Engineer: The target is a DUF2284 domain-containing protein from Bacteroidales: MEFHPCYTAEDFTASLPVSDYIARFRDVERIGNYCLACPNYGRSWGCPPFRFDVGEYFAEYTSALLVATKITPLVPNLPISDSMTLIRTERIRLEQRLLEMEHQYDGRAFTYVGSCLYCPKGTCTRTDGKPCRHPDLVRPSLEACGFDIVRTTSELFGIELKWGEEGRLPEYLTLVCGFFHNADNVIWNG

The starting nanobody, numbered sequentially like the target, is: QLQLVETGGGLVKPGGSLRLSCVVSGFTISSYSMAWVRQAPGKELEWVSSIDKDDGDTYYEDSVKGRFTISTDNAKNTLYLQMSSLKPEDTAVYYCARFDSSYSGAFYAHWGQGTQVTVSS

In silico complex, binder last:
Amino acid sequence: MEFHPCYTAEDFTASLPVSDYIARFRDVERIGNYCLACPNYGRSWGCPPFRFDVGEYFAEYTSALLVATKITPLVPNLPISDSMTLIRTERIRLEQRLLEMEHQYDGRAFTYVGSCLYCPKGTCTRTDGKPCRHPDLVRPSLEACGFDIVRTTSELFGIELKWGEEGRLPEYLTLVCGFFHNADNVIWNG
Amino acid sequence: QLQLVETGGGLVKPGGSLRLSCVVSGFTISSYSMAWVRQAPGKELEWVSSIDKDDGDTYYEDSVKGRFTISTDNAKNTLYLQMSSLKPEDTAVYYCARFDSSYSGAFYAHWGQGTQVTVSS
């Protein structure tokens, strides 16, 4: 049991064939162009441009498990500066479970990438052209791989993805992660 | 109505300088991370420079480091790109962009219409 004094969190899951998820929800050009405006573009090992062929990772797997975590702050209209602190506990929980599942089911995790959890801000070795300090932990996000998260959340979970405005957080936040695999009996217990 | 309007492009000789401006309306520029992105003829969009809203840190694509400077004037709601030591390879349409994050793993960018920079002898 985790204590969350300032928010509630709820996990939702959906599964579909990887081929269907790619065909319906992947648009590398359109989604990738949004990443060009991000301050982390090219400066974090978890962000594009990637030095590996992302499509090759998808070729190995037949099933996609998608996890949406809806985080609802107890106090409305929090400042946007609180966002990373607000989601940090849930990010850690989700990433730890997904990394465990890679070993348990021989699959591939896709995490929320925002700011990296594993190095202090501004210290990513990518800016110096050196290998990641934590290659065993860092994973790309679904959106960094070209998946449309807005459509993923609405079509697979029935959750309208909300955007911050005027320096304020929306009514709720939704973290979307993925796990691609070939197993028959994957159990989400994050 | 949200708008981003780039100006300051033009024809310049190699080694020359230009300052691009992006006047924004419909939002407060200091509330968002901003970027310059360019597209050379027949090429894909290429990130040039960013300024982070949280700490004001600036970032540059390797080929423009030391030659280009991104900045804001919050009182004028304006983003700038000061370009110096211009090269023919800098020839492109330059776009101003506002970066939005959903905090849900989804990103969006609002783009201006662009301003043409041509570096030619």

Analyst: All structures and binding effects here are predicted, and none is measured.

Engineer: The first variant combines Y32I in CDR1 with S101G in CDR3. Binder Tyr32 grazes target Glu165 and Glu166, and binder Ser101 grazes target Trp163 and Gly164. Is this predicted to be a stronger binder?

Analyst: No, it is predicted to be far weaker, so the starting design remains the baseline. The variant has no reliable placement on the target, and neither mutation can be singled out.

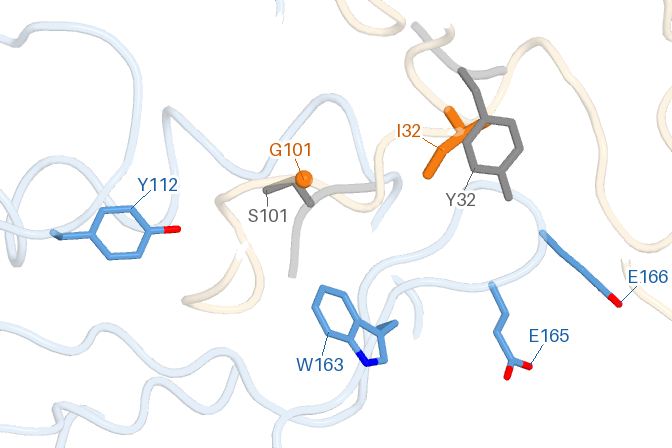
S101G and Y32I near target Tyr112, Trp163, Glu165 and Glu166, with old side chains gray, new ones orange and target residues blue. These views use one predicted model apiece and draw its polar contacts as dashes; the text goes by what most predictions agree on, which may be fewer bonds.

Engineer: In CDR3, Ser102 rests against target Leu161 and Trp163, while Phe107 contacts target Glu143 and hydrogen-bonds to it through the binder backbone. What would you expect S102F with F107S to do to binding?

Analyst: I would expect them to weaken it. Binder Ser107 adds a side-chain hydrogen bond to Glu143, but Phe102 only brushes target Leu173, and binder Ala106 loses Leu161. The ring may not fit where serine sat, though the two effects are not separated.

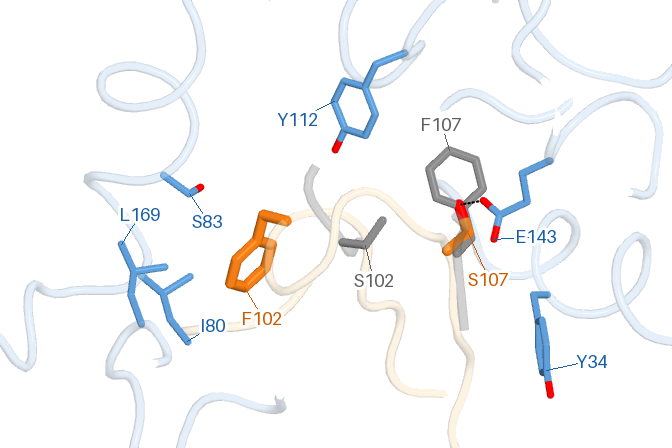
S102F and F107S, with the old binder laid onto the new pose, near target Tyr34, Ile80, Ser83 and Glu143.

Engineer: Ser33 in CDR1 meets target Pro39, and Gly105 in CDR3 lightly touches target Tyr112, Glu143, Ile149 and Thr174. What's the verdict on S33V with G105L?

Analyst: Unfavorable: much weaker predicted binding, with no dependable pose. Both mutations add bulk, so crowding at either site is plausible.

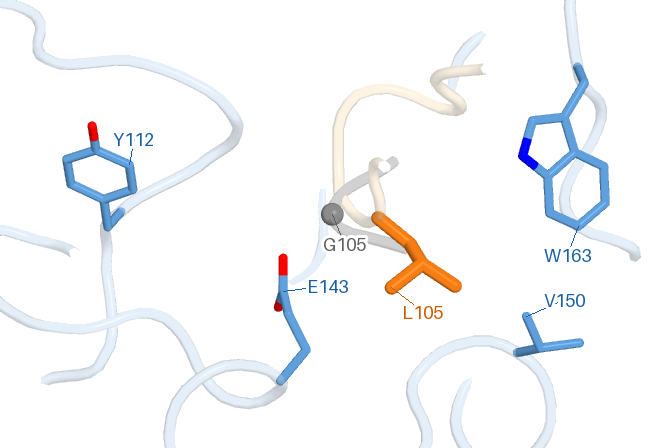
G105L near target Tyr112, Glu143, Val150 and Trp163.

Engineer: Phe99 in CDR3 lies against target Ala37, Cys38 and Pro39. Where does F99H land relative to the baseline?

Analyst: On par in the predictions, so it is not kept. Histidine touches the same residues, suggesting that a smaller, more polar ring covers this patch about as well.

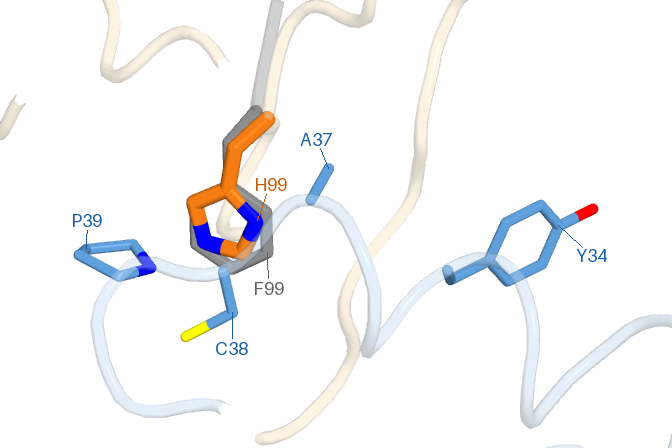
F99H beside target Tyr34, Ala37, Cys38 and Pro39.

Engineer: S102M alone replaces the binder serine next to target Leu161 and Trp163. Does it hurt or help predicted binding?

Analyst: It hurts, and the binder's placement becomes uncertain. Together with the earlier phenylalanine variant, this suggests little room for a large side chain at 102.

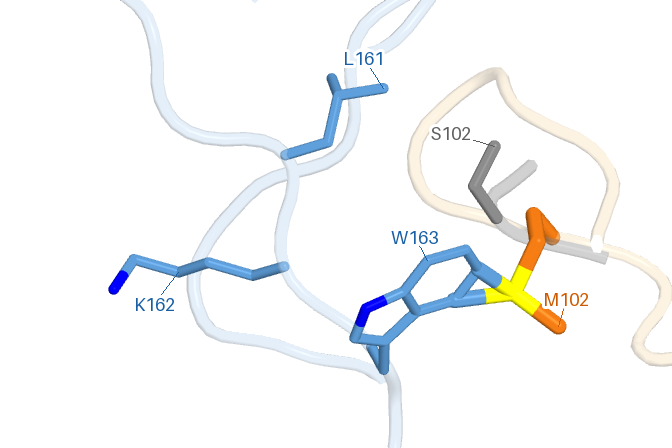
S102M beside target Leu161, Lys162 and Trp163.

Engineer: Now F99H, facing target Ala37 to Pro39, comes with Y108R in CDR3, where tyrosine contacts target Tyr34 and Trp163. True or false: this variant is predicted to bind less tightly than the baseline.

Analyst: False; it is predicted to bind far more tightly and becomes the baseline. Both positions keep their partners, so the contacts don't explain the gain. Since F99H alone changes little, Y108R is the likely source, at least alongside His99. The tyrosine ring may simply be an awkward fit there.

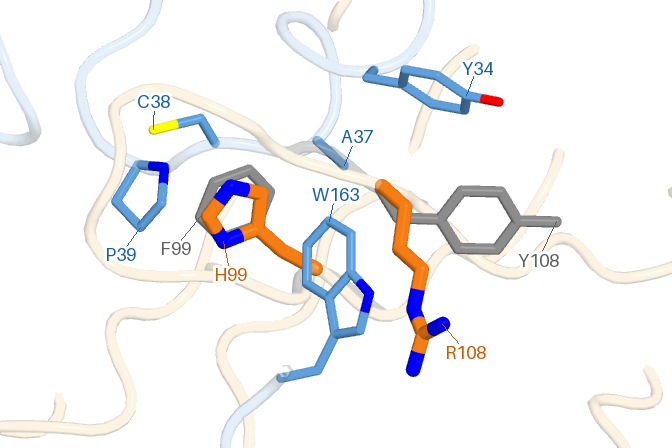
F99H and Y108R with target Tyr34, Ala37, Cys38, Pro39 and Trp163.

Engineer: Binder His99 now covers target Ala37, Cys38 and Pro39. Is the H99W variant predicted to be a stronger binder?

Analyst: No, a weaker one. Tryptophan keeps those contacts and hydrogen-bonds to the backbone of target Tyr34, but binder Leu45, Asp52 and Phe107 lose their packing against target Asn33, Pro39 and Cys38, respectively. The larger ring probably nudges the surrounding interface apart.

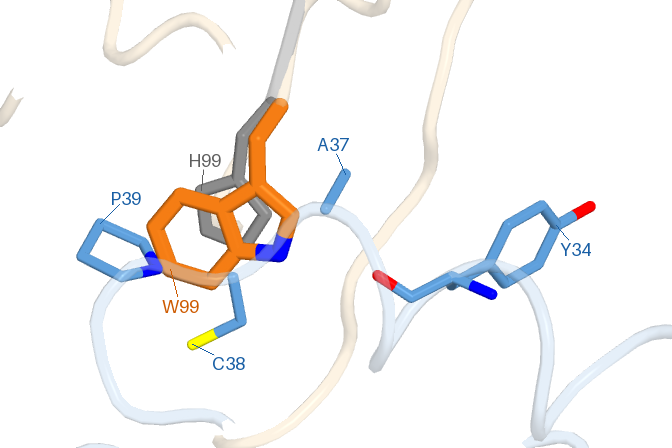
H99W beside target Tyr34, Ala37, Cys38 and Pro39.

Engineer: H99I changes that same histidine, and Y103V replaces a CDR3 tyrosine nestled among target Ile80, Ser83, Leu169 and Leu173. What would you expect the pair to do to binding?

Analyst: I would expect a large loss. Binder Ile99 retains only target Ala37, and Val103 loses Leu169 despite gaining a backbone hydrogen bond to target Tyr112. Binder Ser33, Ala35 and Val37 also lose contacts. Branched side chains may cover these surfaces less well than rings, though each mutation's share is unknown.

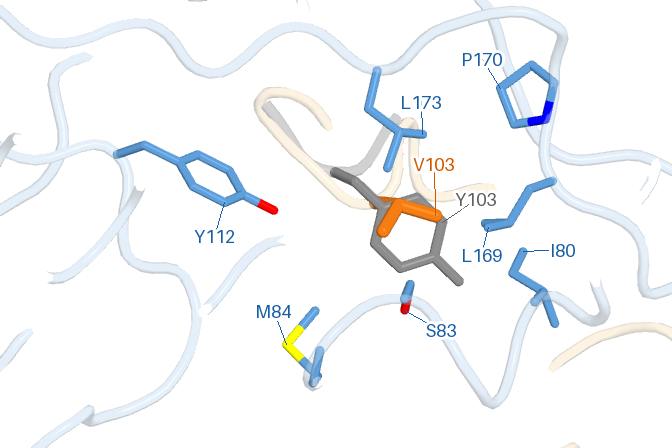
Y103V among target Ile80, Ser83, Tyr112, Leu169 and Leu173.

Engineer: With binder His99 on target Ala37 to Pro39, and binder Phe107 against target Cys38 and Glu143, what's the verdict on H99V plus F107V?

Analyst: Unfavorable: weaker predicted binding. Val99 reaches only Ala37, and Val107 keeps just the backbone hydrogen bond to Glu143. Binder Tyr32 gains a hydrogen bond to target Glu166, but framework Val37 and Trp47 lose target Leu36 and Tyr41. The lost packing probably outweighs that gain.

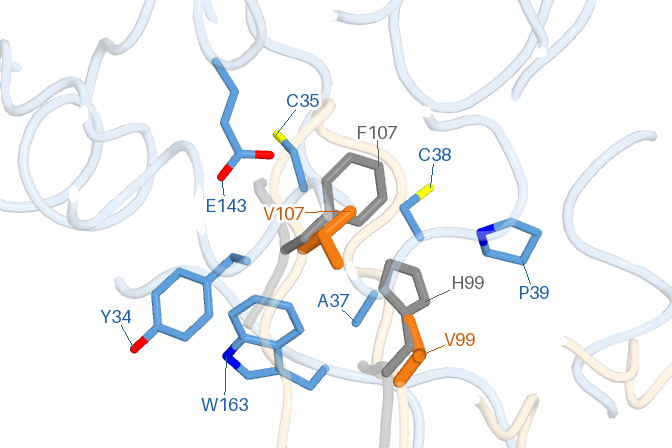
F107V and H99V with target Tyr34, Ala37, Cys38, Pro39 and Glu143.

Engineer: F107N alone replaces that phenylalanine against target Cys38 and Glu143. Where does it land relative to the baseline?

Analyst: Above it in the predictions, and it is carried forward. Asn107 keeps the backbone hydrogen bond to Glu143, adds one from its side chain and contacts target Tyr34. Binder Asp54 also gains a salt bridge to target Lys121. A compact hydrogen-bond donor seems to suit the glutamate. Serine bonds similarly, but S102F may mask any benefit in that earlier variant.

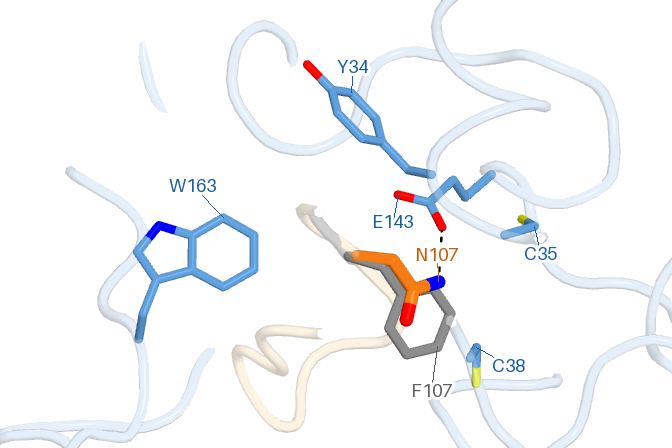
F107N near target Tyr34, Cys38, Glu143 and Trp163.

Engineer: Ser104 in CDR3 touches target Thr174, and binder Asn107 engages target Tyr34 and Glu143. Does S104I with N107R hurt or help predicted binding?

Analyst: It hurts greatly. Ile104 contacts target Leu173 instead, while Arg107 loses Tyr34 and the side-chain hydrogen bond, forming no salt bridge with Glu143. The backbone hydrogen bond between binder Ser101 and target Gly164 also disappears. Extra bulk at either position may displace the loop.

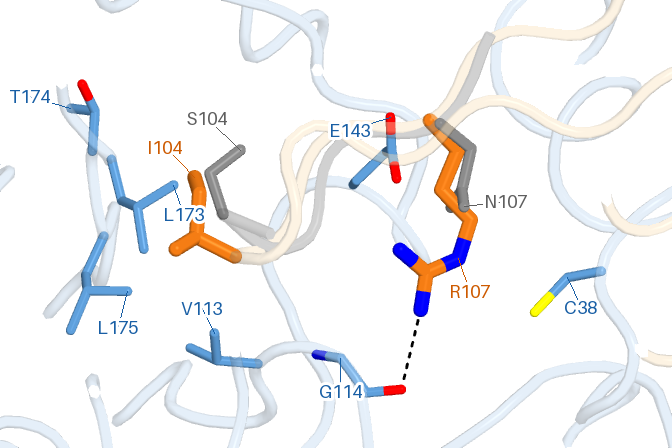
N107R and S104I with target Cys38, Glu143, Leu173 and Thr174.

Engineer: Lys53 in CDR2 leans on target Ile80. True or false: K53N is predicted to bind less tightly than the baseline.

Analyst: False; predicted binding is roughly equal, and lysine stays. Asparagine only skims Ile80, suggesting that this contact contributes little.

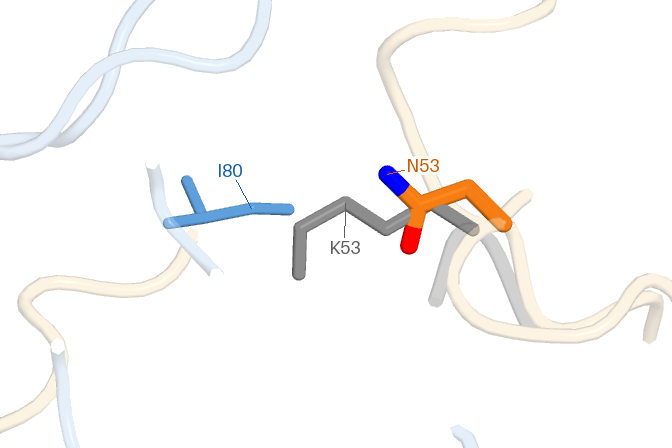
K53N beside target Ile80.

Engineer: Asp52 in CDR2 touches target Pro39 and forms a salt bridge with target Lys121, while binder His99 covers target Ala37 to Pro39. Is D52E with H99F predicted to be a stronger binder?

Analyst: No, it is predicted to be weaker. Both positions keep their partners, but binder Asp54 loses its Lys121 salt bridge, Ser101 its bond to target Gly164, and Asn107 its contact with target Tyr34. The longer glutamate may shift the fit, although histidine could also matter more in this baseline than at the start.

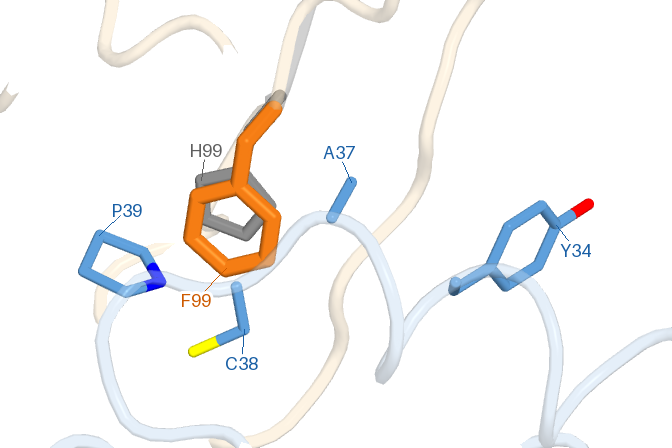
H99F beside target Tyr34, Ala37, Cys38 and Pro39.

Engineer: Binder Ser104 contacts target Thr174, and binder Arg108 now rests on target Trp163. What would you expect S104G with R108G to do to binding?

Analyst: I would expect them to strengthen it, and both join the baseline. Gly104 only skirts target Val113 and Thr174 to Val176, and Gly108 grazes target Tyr34 and Trp163, so added packing at these sites isn't the explanation. Glycine may let CDR3 settle with less strain, but neither mutation can take the credit alone.

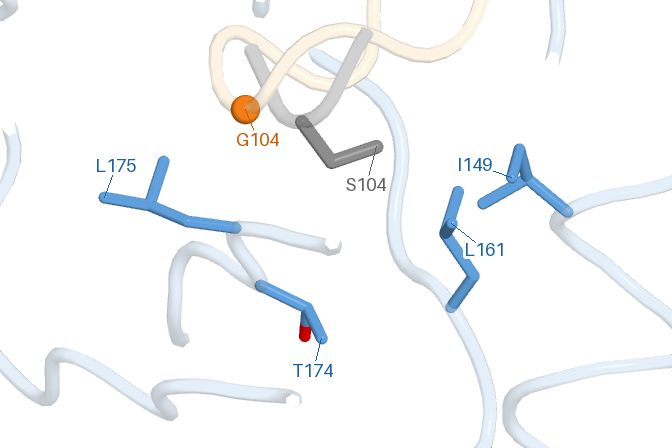
S104G near target Ile149, Leu161, Thr174 and Leu175.

Engineer: G104T and G108R replace those glycines, which lie loosely by target Thr174 and Trp163. Where does this variant land relative to the baseline?

Analyst: Below it in the predictions, so the glycines stay. Thr104 contacts Thr174 and Arg108 regains Trp163, but binder Ala106 loses target Leu161 and Trp163, and binder Tyr103 trades target Gly164 for Pro170 and Leu173. Restoring side chains may disturb how the rest of the loop sits.

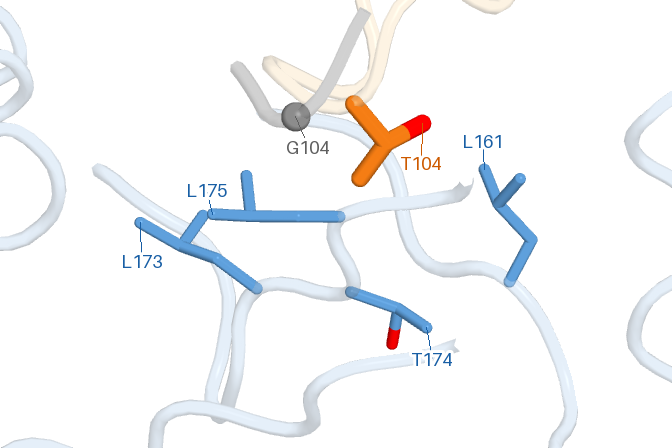
G104T near target Leu161, Leu173, Thr174 and Leu175.

Engineer: Which design comes out best overall?

Analyst: The one carrying F99H, S104G, F107N and Y108G, predicted to bind far better than the start and with a confidently modelled interface: QLQLVETGGGLVKPGGSLRLSCVVSGFTISSYSMAWVRQAPGKELEWVSSIDKDDGDTYYEDSVKGRFTISTDNAKNTLYLQMSSLKPEDTAVYYCARHDSSYGGANGAHWGQGTQVTVSS

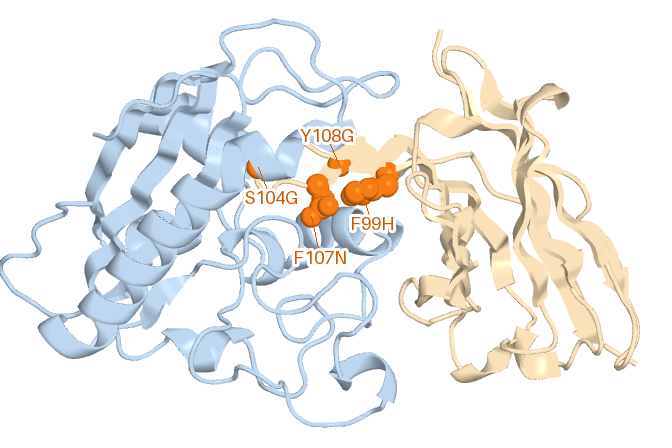
The whole final complex, with the target pale blue, the binder pale orange and side chains that differ from the start as orange spheres.

Engineer: What does this target want from a binder?

Analyst: The predictions favor a CDR3 with a modest ring at 99 over target Ala37 to Pro39, and a compact hydrogen-bond donor, asparagine, at 107 for target Glu143. They also favor small residues around target Leu161, Trp163 and Thr174: serine at 102 and, taken as a pair, glycines at 104 and 108. Binder Tyr103 and Ala106 supply hydrophobic packing, though neither is changed alone.

Beyond that loop, binder Asp52 and Asp54 pair with target Lys121, CDR1 hydrogen-bonds to target Glu166, and hydrophobic framework residues Val37, Leu45 and Trp47 gather around target Leu36.

The predictions disfavor tryptophan at 99 and bulk at 102. Variants with branched residues at 99 or larger ones at 104 or 105 also fare poorly, though always with a second mutation. A new contact here tends not to pay off when its neighbors lose theirs.